Target, a thioredoxin-like fold domain-containing protein from Bacillota (possibly one domain of it): MNIKILGSQCAVSNYYQETVEKIAQSLNLTYTIEKIEDDEQLRRYAVYIGCLIGYCPGCNYVPRDSSADKYTPALVINGELKLHSCFPSDEIFIKLLSEYL

Starting design, an 81-residue minibinder: SSELERRMRDVLNEMYDLGMPSKYLDRLVIIVIKAVFQGESASDAIREIEDVMSEMPGDVYRRFADHARRLADLIRLYKAQ

The site on the target comprises helical residues Ala11, Val12 and Tyr15 and loops spanning Leu52 to Gly58 and Ser85 to Ser89. The binder's first helix initially lies against target Ile53, Gly54 and Tyr55. Its second helix crosses target Ala11, Val12, Tyr15, Leu52, Ile53 and Phe87, and the following loop reaches target Phe87 and Pro88.

All structures and binding effects described here are computed predictions, not experimental findings. Each mutant is built on and compared with the baseline, the best design so far. Target residues are labelled as such, and all others belong to the binder.

## Mutant 1: E5I/I33L

Set against the baseline, E5I/I33L is predicted to bind less well. Ile33, in the second helix, rests against target Val12, Leu52 and Phe87, whereas leucine misses target Leu52. Ile5, in the first helix, only grazes target Ile53. Altered branching at position 33 may loosen the fit, although the two mutations are not separated.

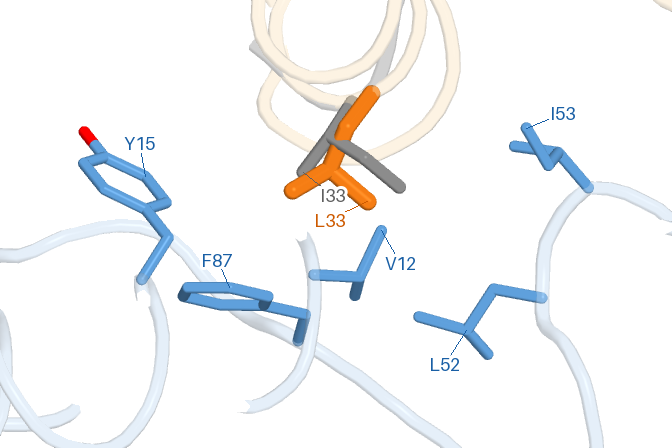
I33L beside target Val12, Tyr15, Leu52, Ile53 and Phe87, with the old side chain in gray, the new one in orange and target residues in blue. These views use one predicted model apiece and draw its polar contacts as dashes; the discussion ignores those that don't recur across predictions.

## Mutant 2: Y16F/F37A

Y16F/F37A has weaker predicted binding than the baseline. Phe16, in the first helix, gains contact with target Pro57. In the second helix, Ala37 gives up the ring that lay against target Leu52, and neighbouring Gln38 loses its hydrogen bond to the backbone of target Pro88. These losses probably outweigh the new contact.

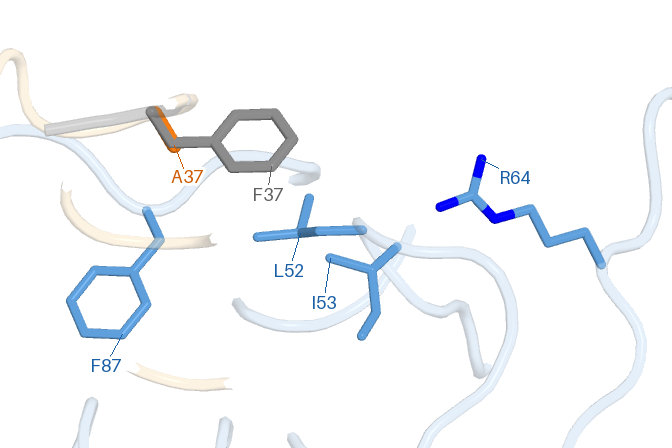
F37A with target Leu52, Ile53, Arg64 and Phe87.

## Mutant 3: I30G/I33F

I30G/I33F pushes predicted binding sharply downward. No reliable bound arrangement emerges, so the new contacts are unknown. Glycine removes the side chain that covered target Ala11 and Tyr15 and may destabilize the second helix, while phenylalanine adds bulk one turn away.

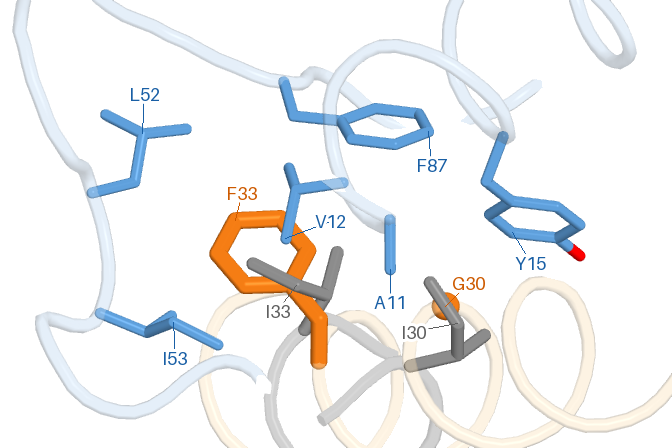
I30G/I33F with target Ala11, Val12, Tyr15, Leu52, Ile53 and Phe87.

## Mutant 4: I33F

For I33F alone, the computed verdict is neutral, and the mutation is not kept. The ring trades target Val12 and Leu52 for target Tyr15 and Ile53, retains target Phe87, and comes with a backbone hydrogen bond to target Tyr55. Gains and losses elsewhere also seem to balance. This tolerance suggests that the preceding loss stems from I30G, alone or in combination.

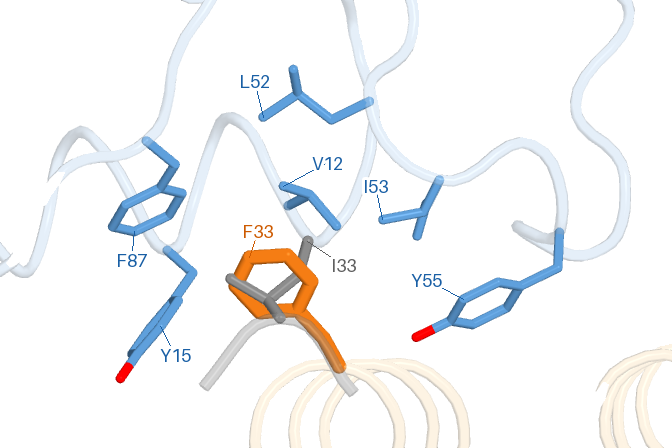
I33F among target Val12, Tyr15, Leu52, Ile53, Tyr55 and Phe87.

## Mutant 5: Q38H

Compared with the baseline, Q38H shows inferior modelled binding. Gln38, in the loop after the second helix, touches target Phe87 and Pro88 and hydrogen-bonds to the latter's backbone. Histidine keeps the bond but no longer nestles against that proline, and Ile33 loses target Leu52. The hydrogen bond alone thus appears insufficient.

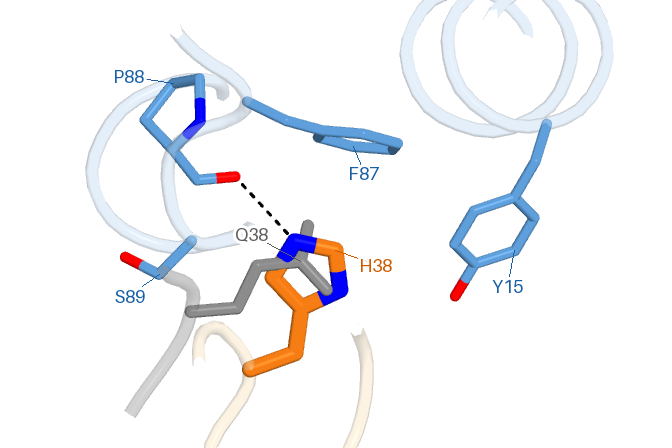
Q38H near target Tyr15, Phe87, Pro88 and Ser89.

## Mutant 6: Q38F

Q38F is predicted to bind far more weakly than the baseline. Phenylalanine still meets target Phe87, but its side chain cannot hydrogen-bond to target Pro88. The binder shifts, and Ile33 parts from target Val12 and Leu52. New contacts with target Tyr55 and Pro57 do not compensate, suggesting that glutamine helps hold the second helix in register.

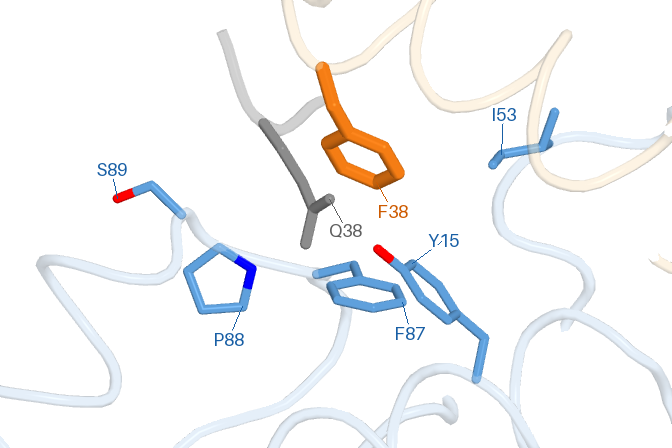
Q38F with target Tyr15, Ile53, Phe87, Pro88 and Ser89.

## Mutant 7: E5K/N13K

E5K/N13K moves predicted binding upward and becomes the baseline. Position 5 has no persistent target contact before or after, and Lys13 leans on target Tyr55 as asparagine did. Ile33 additionally reaches target Ile53. These modest changes do not clearly explain the gain, and neither lysine can be credited individually.

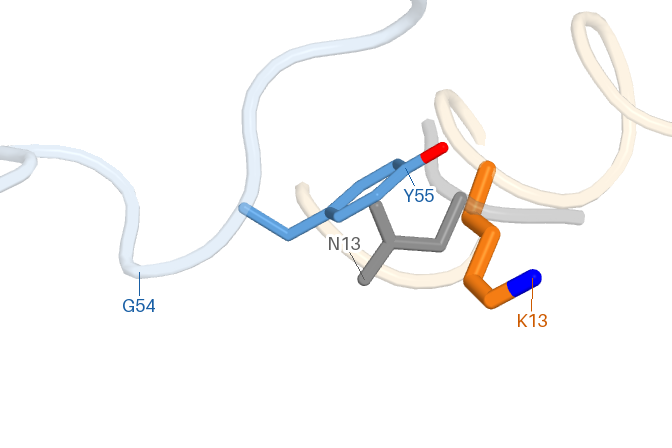
N13K beside target Gly54 and Tyr55.

## Mutant 8: I30L

The computed verdict on I30L is a loss. Leucine contacts target Tyr15 just as isoleucine does, and Tyr16 gains target Tyr55, so the contacts do not account for the result. The β-branched shape of isoleucine may fit the target helix more closely.

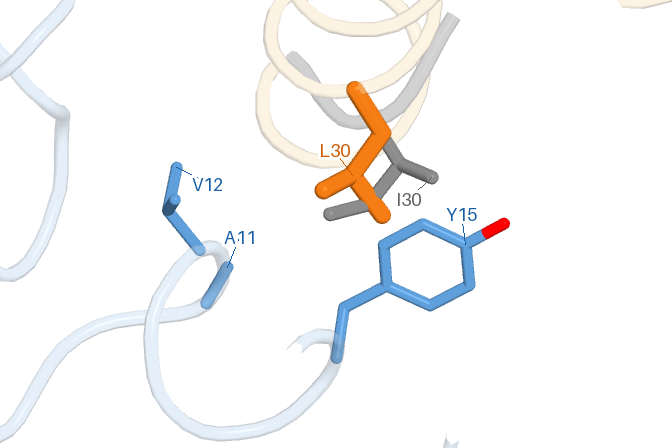
I30L facing target Ala11, Val12 and Tyr15.

## Mutant 9: L12K/D26K

Set against the baseline, L12K/D26K is inferior in predicted binding. Leu12 has no stable target contact at this stage, whereas Lys12 touches target Ile53 and hydrogen-bonds to its backbone. Lys26, like aspartate, meets target Ala11. The contacts leave the loss unexplained, though placing lysine against a largely nonpolar surface may carry a desolvation cost.

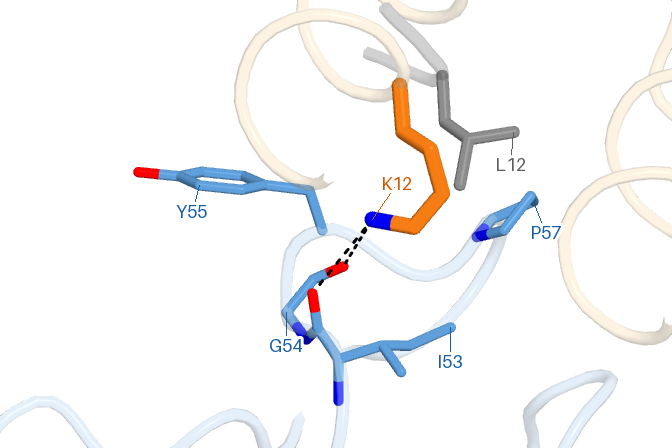
L12K near target Ile53, Gly54, Tyr55 and Pro57.

## Mutant 10: I33M/Q38K

I33M/Q38K gives much weaker modelled binding than the baseline. Met33 exchanges target Val12 and Leu52 for target Tyr15. Lys38 retains the backbone hydrogen bond and forms a salt bridge with target Asp90, but loses the close fit against target Pro88 and Ser89. An exposed salt bridge may be poor compensation for that fit, although either mutation could contribute to the loss.

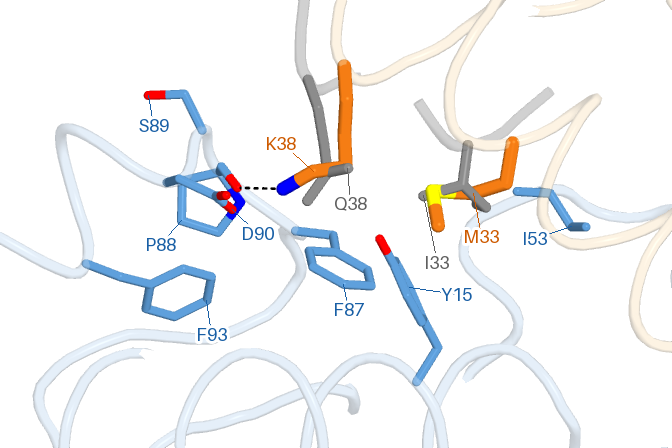
I33M/Q38K with target Tyr15, Ile53, Phe87, Pro88, Ser89 and Asp90.

## Mutant 11: F37Y

F37Y pushes predicted binding upward and joins Lys5 and Lys13 in the baseline. The ring stays against target Leu52, and the residue now hydrogen-bonds to that leucine's backbone. Tyr16 also gains target Tyr55. The added hydroxyl probably helps by satisfying a backbone polar group without sacrificing hydrophobic contact.

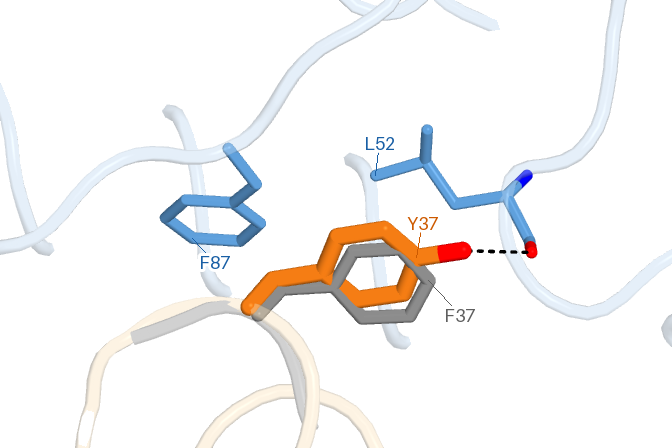
F37Y beside target Leu52 and Phe87.

## Mutant 12: I30Y/Q38N

For I30Y/Q38N, the prediction is a large loss. The binder cannot be placed with confidence. In the baseline, Ile30 covers target Ala11 and Tyr15, while Gln38 hydrogen-bonds to target Tyr15 and the backbone of target Pro88. Tyrosine may be too bulky for the first role, or asparagine too short for the second.

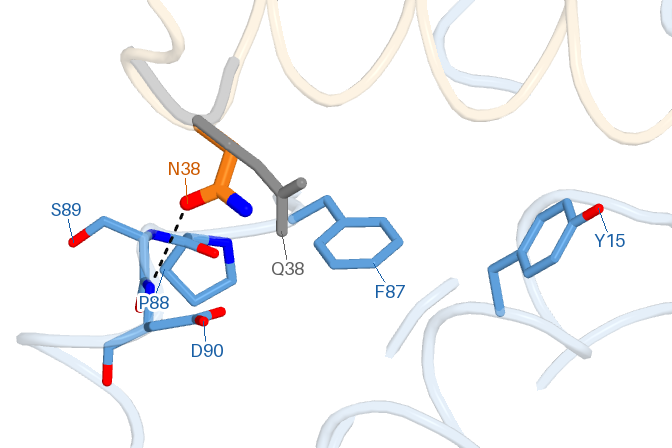
Q38N with target Tyr15, Phe87, Pro88, Ser89 and Asp90.

## Mutant 13: R9A

R9A is essentially indistinguishable from the baseline in predicted binding and is not carried forward. Arg9, in the first helix, lies along target Ile53, Gly54 and Tyr55, whereas alanine reaches only the isoleucine. The additional arginine contacts apparently contribute little.

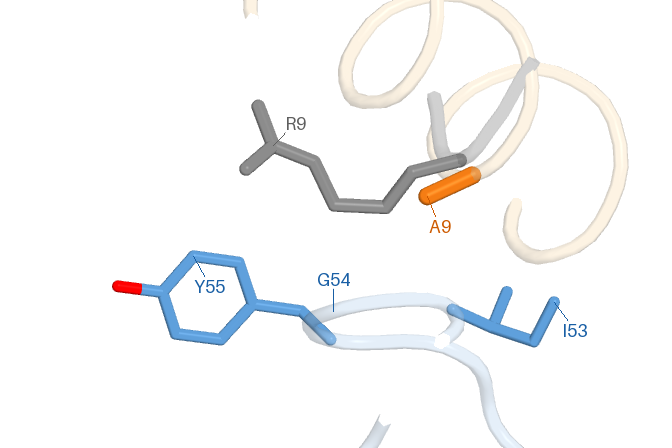
R9A next to target Ile53, Gly54 and Tyr55.

## Mutant 14: K13S/I33A

Relative to the baseline, K13S/I33A is expected to bind far more weakly. Ser13 still meets target Tyr55. Ile33 spans target Val12, Leu52, Ile53 and Phe87, but alanine merely brushes the valine, and Val32 also loses target Ile53. An underfilled hydrophobic patch is the likeliest cause, though a contribution from K13S is not excluded.

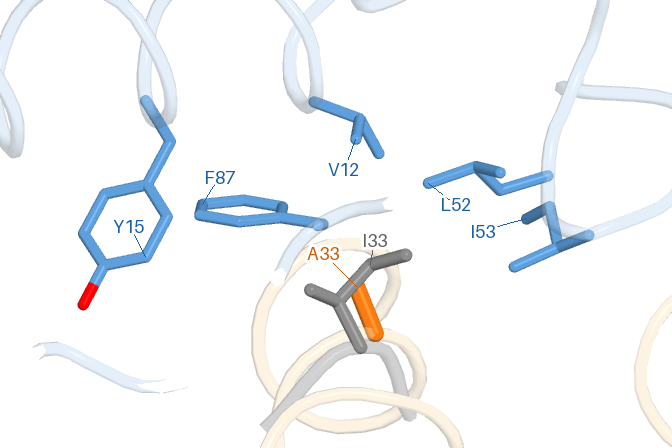
I33A among target Val12, Tyr15, Leu52, Ile53 and Phe87.

## Mutant 15: D26G/Y37E

D26G/Y37E drives predicted binding steeply downward. No dependable complex is obtained. Glutamate puts a charge in place of the ring and hydroxyl that engaged target Leu52, while glycine removes the side chain touching target Ala11 and may fray the second helix. Either could be responsible.

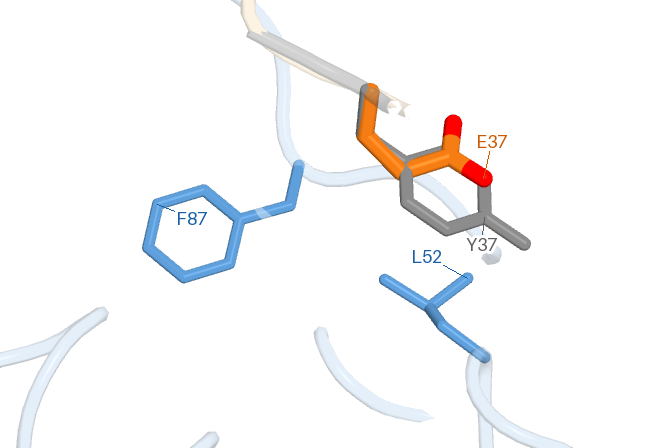
Y37E with target Leu52 and Phe87, the mutant superimposed on the baseline's pose.

## Mutant 16: S41P

The computed verdict on S41P is neutral, and Ser41 is retained. Neither serine nor proline makes lasting contact with the target from this loop position, which seems to tolerate a more constrained backbone.

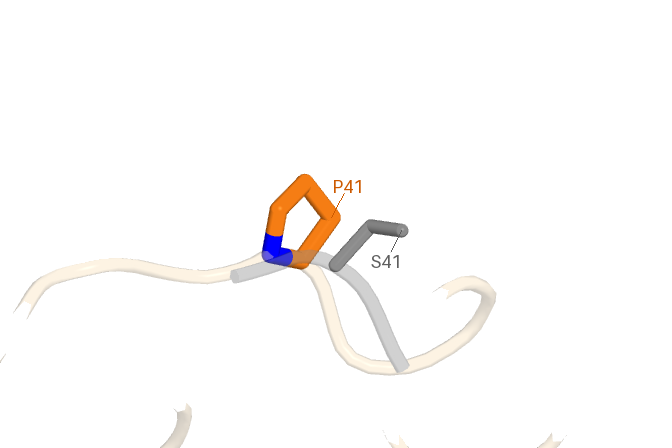
S41P, with no target residue near enough to be drawn.

## Mutant 17: I33V/A45Y

Set against the baseline, I33V/A45Y shows superior predicted binding, and both mutations are kept. Val33 loses target Ile53 but retains target Val12, Leu52 and Phe87. Position 45, in the third helix, has no consistent target contact before or after. Elsewhere, Leu12, Tyr16 and Ile30 gain target Pro57, Gly58 and Val12, respectively, while Tyr16 leaves target Tyr55 and Gln38 no longer rests on target Phe87. The smaller β-branched residue may let the helices settle more snugly, but an indirect effect of Tyr45 is also possible.

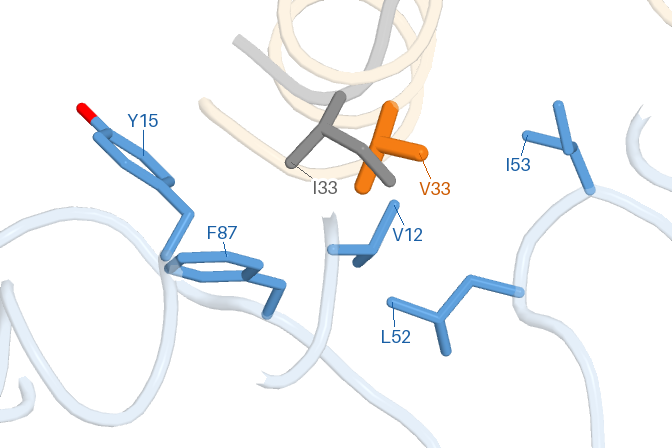
I33V among target Val12, Tyr15, Leu52, Ile53 and Phe87.

## Mutant 18: L12F/Y37S

L12F/Y37S has weaker predicted binding than the baseline. Phe12 keeps target Pro57 and adds target Ile53. Ser37 touches target Phe87 instead of target Leu52 and Cys86 and loses the backbone hydrogen bond, while Val33 parts from target Phe87. Serine is probably too short to place its hydroxyl where tyrosine does, although its effect is not isolated.

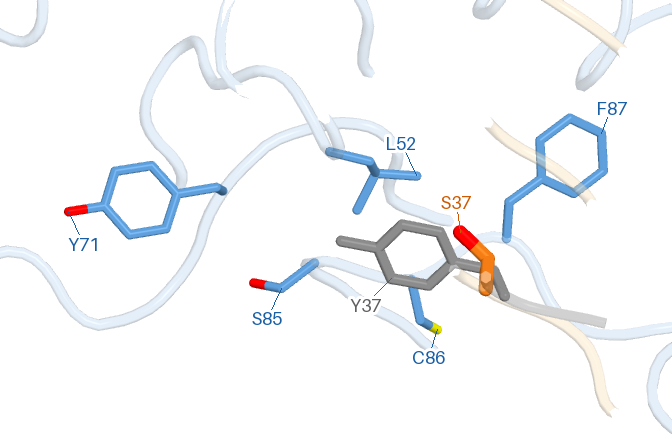
Y37S with target Leu52, Tyr71, Ser85, Cys86 and Phe87.

## Resulting design and target preferences

The best design carries E5K/N13K/I33V/F37Y/A45Y, has a confidently modelled interface, and is predicted to bind far better than the starting design: SSELKRRMRDVLKEMYDLGMPSKYLDRLVIIVVKAVYQGESASDYIREIEDVMSEMPGDVYRRFADHARRLADLIRLYKAQ

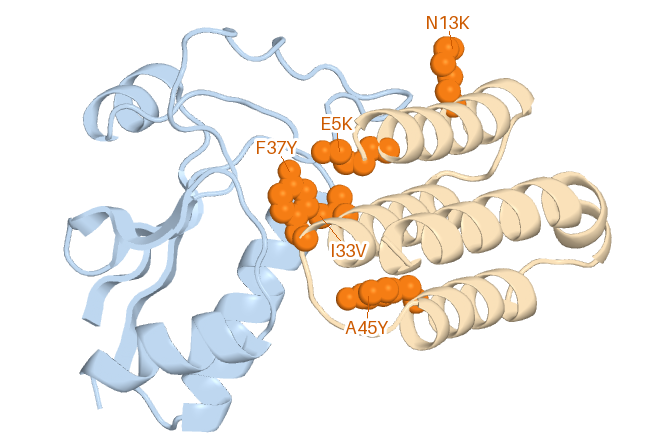
The final complex, with the target in pale blue, the binder in pale orange and side chains that differ from the start as orange spheres.

The predictions favor an interface carried by positions 30, 33 and 37 of the second helix and position 38 of the adjoining loop. At position 30 they prefer isoleucine, even over leucine, against target Ala11, Val12 and Tyr15. Position 33 calls for a hydrophobic side chain facing target Val12, Leu52 and Phe87. Valine appears in the best design, and isoleucine and phenylalanine perform about equally, while leucine, methionine and alanine occur only in unfavorable double mutants.

Positions 37 and 38 favor side chains that combine a close fit with hydrogen bonding to the target backbone: tyrosine at 37 for target Leu52, and glutamine at 38 for target Phe87 and Pro88. The first helix adds contacts with target Tyr55, Pro57 and Gly58, although the long side chain of Arg9 appears dispensable. Lys5 and Lys13 are supported only as a pair, and Tyr45 only together with Val33.

The predictions argue against replacing Gln38, removing the ring at 37, shrinking 33 to alanine or placing glycine in the second helix, with the last three resting on double mutants. They also disfavor adding a hydrogen bond or salt bridge at the expense of the existing close fit.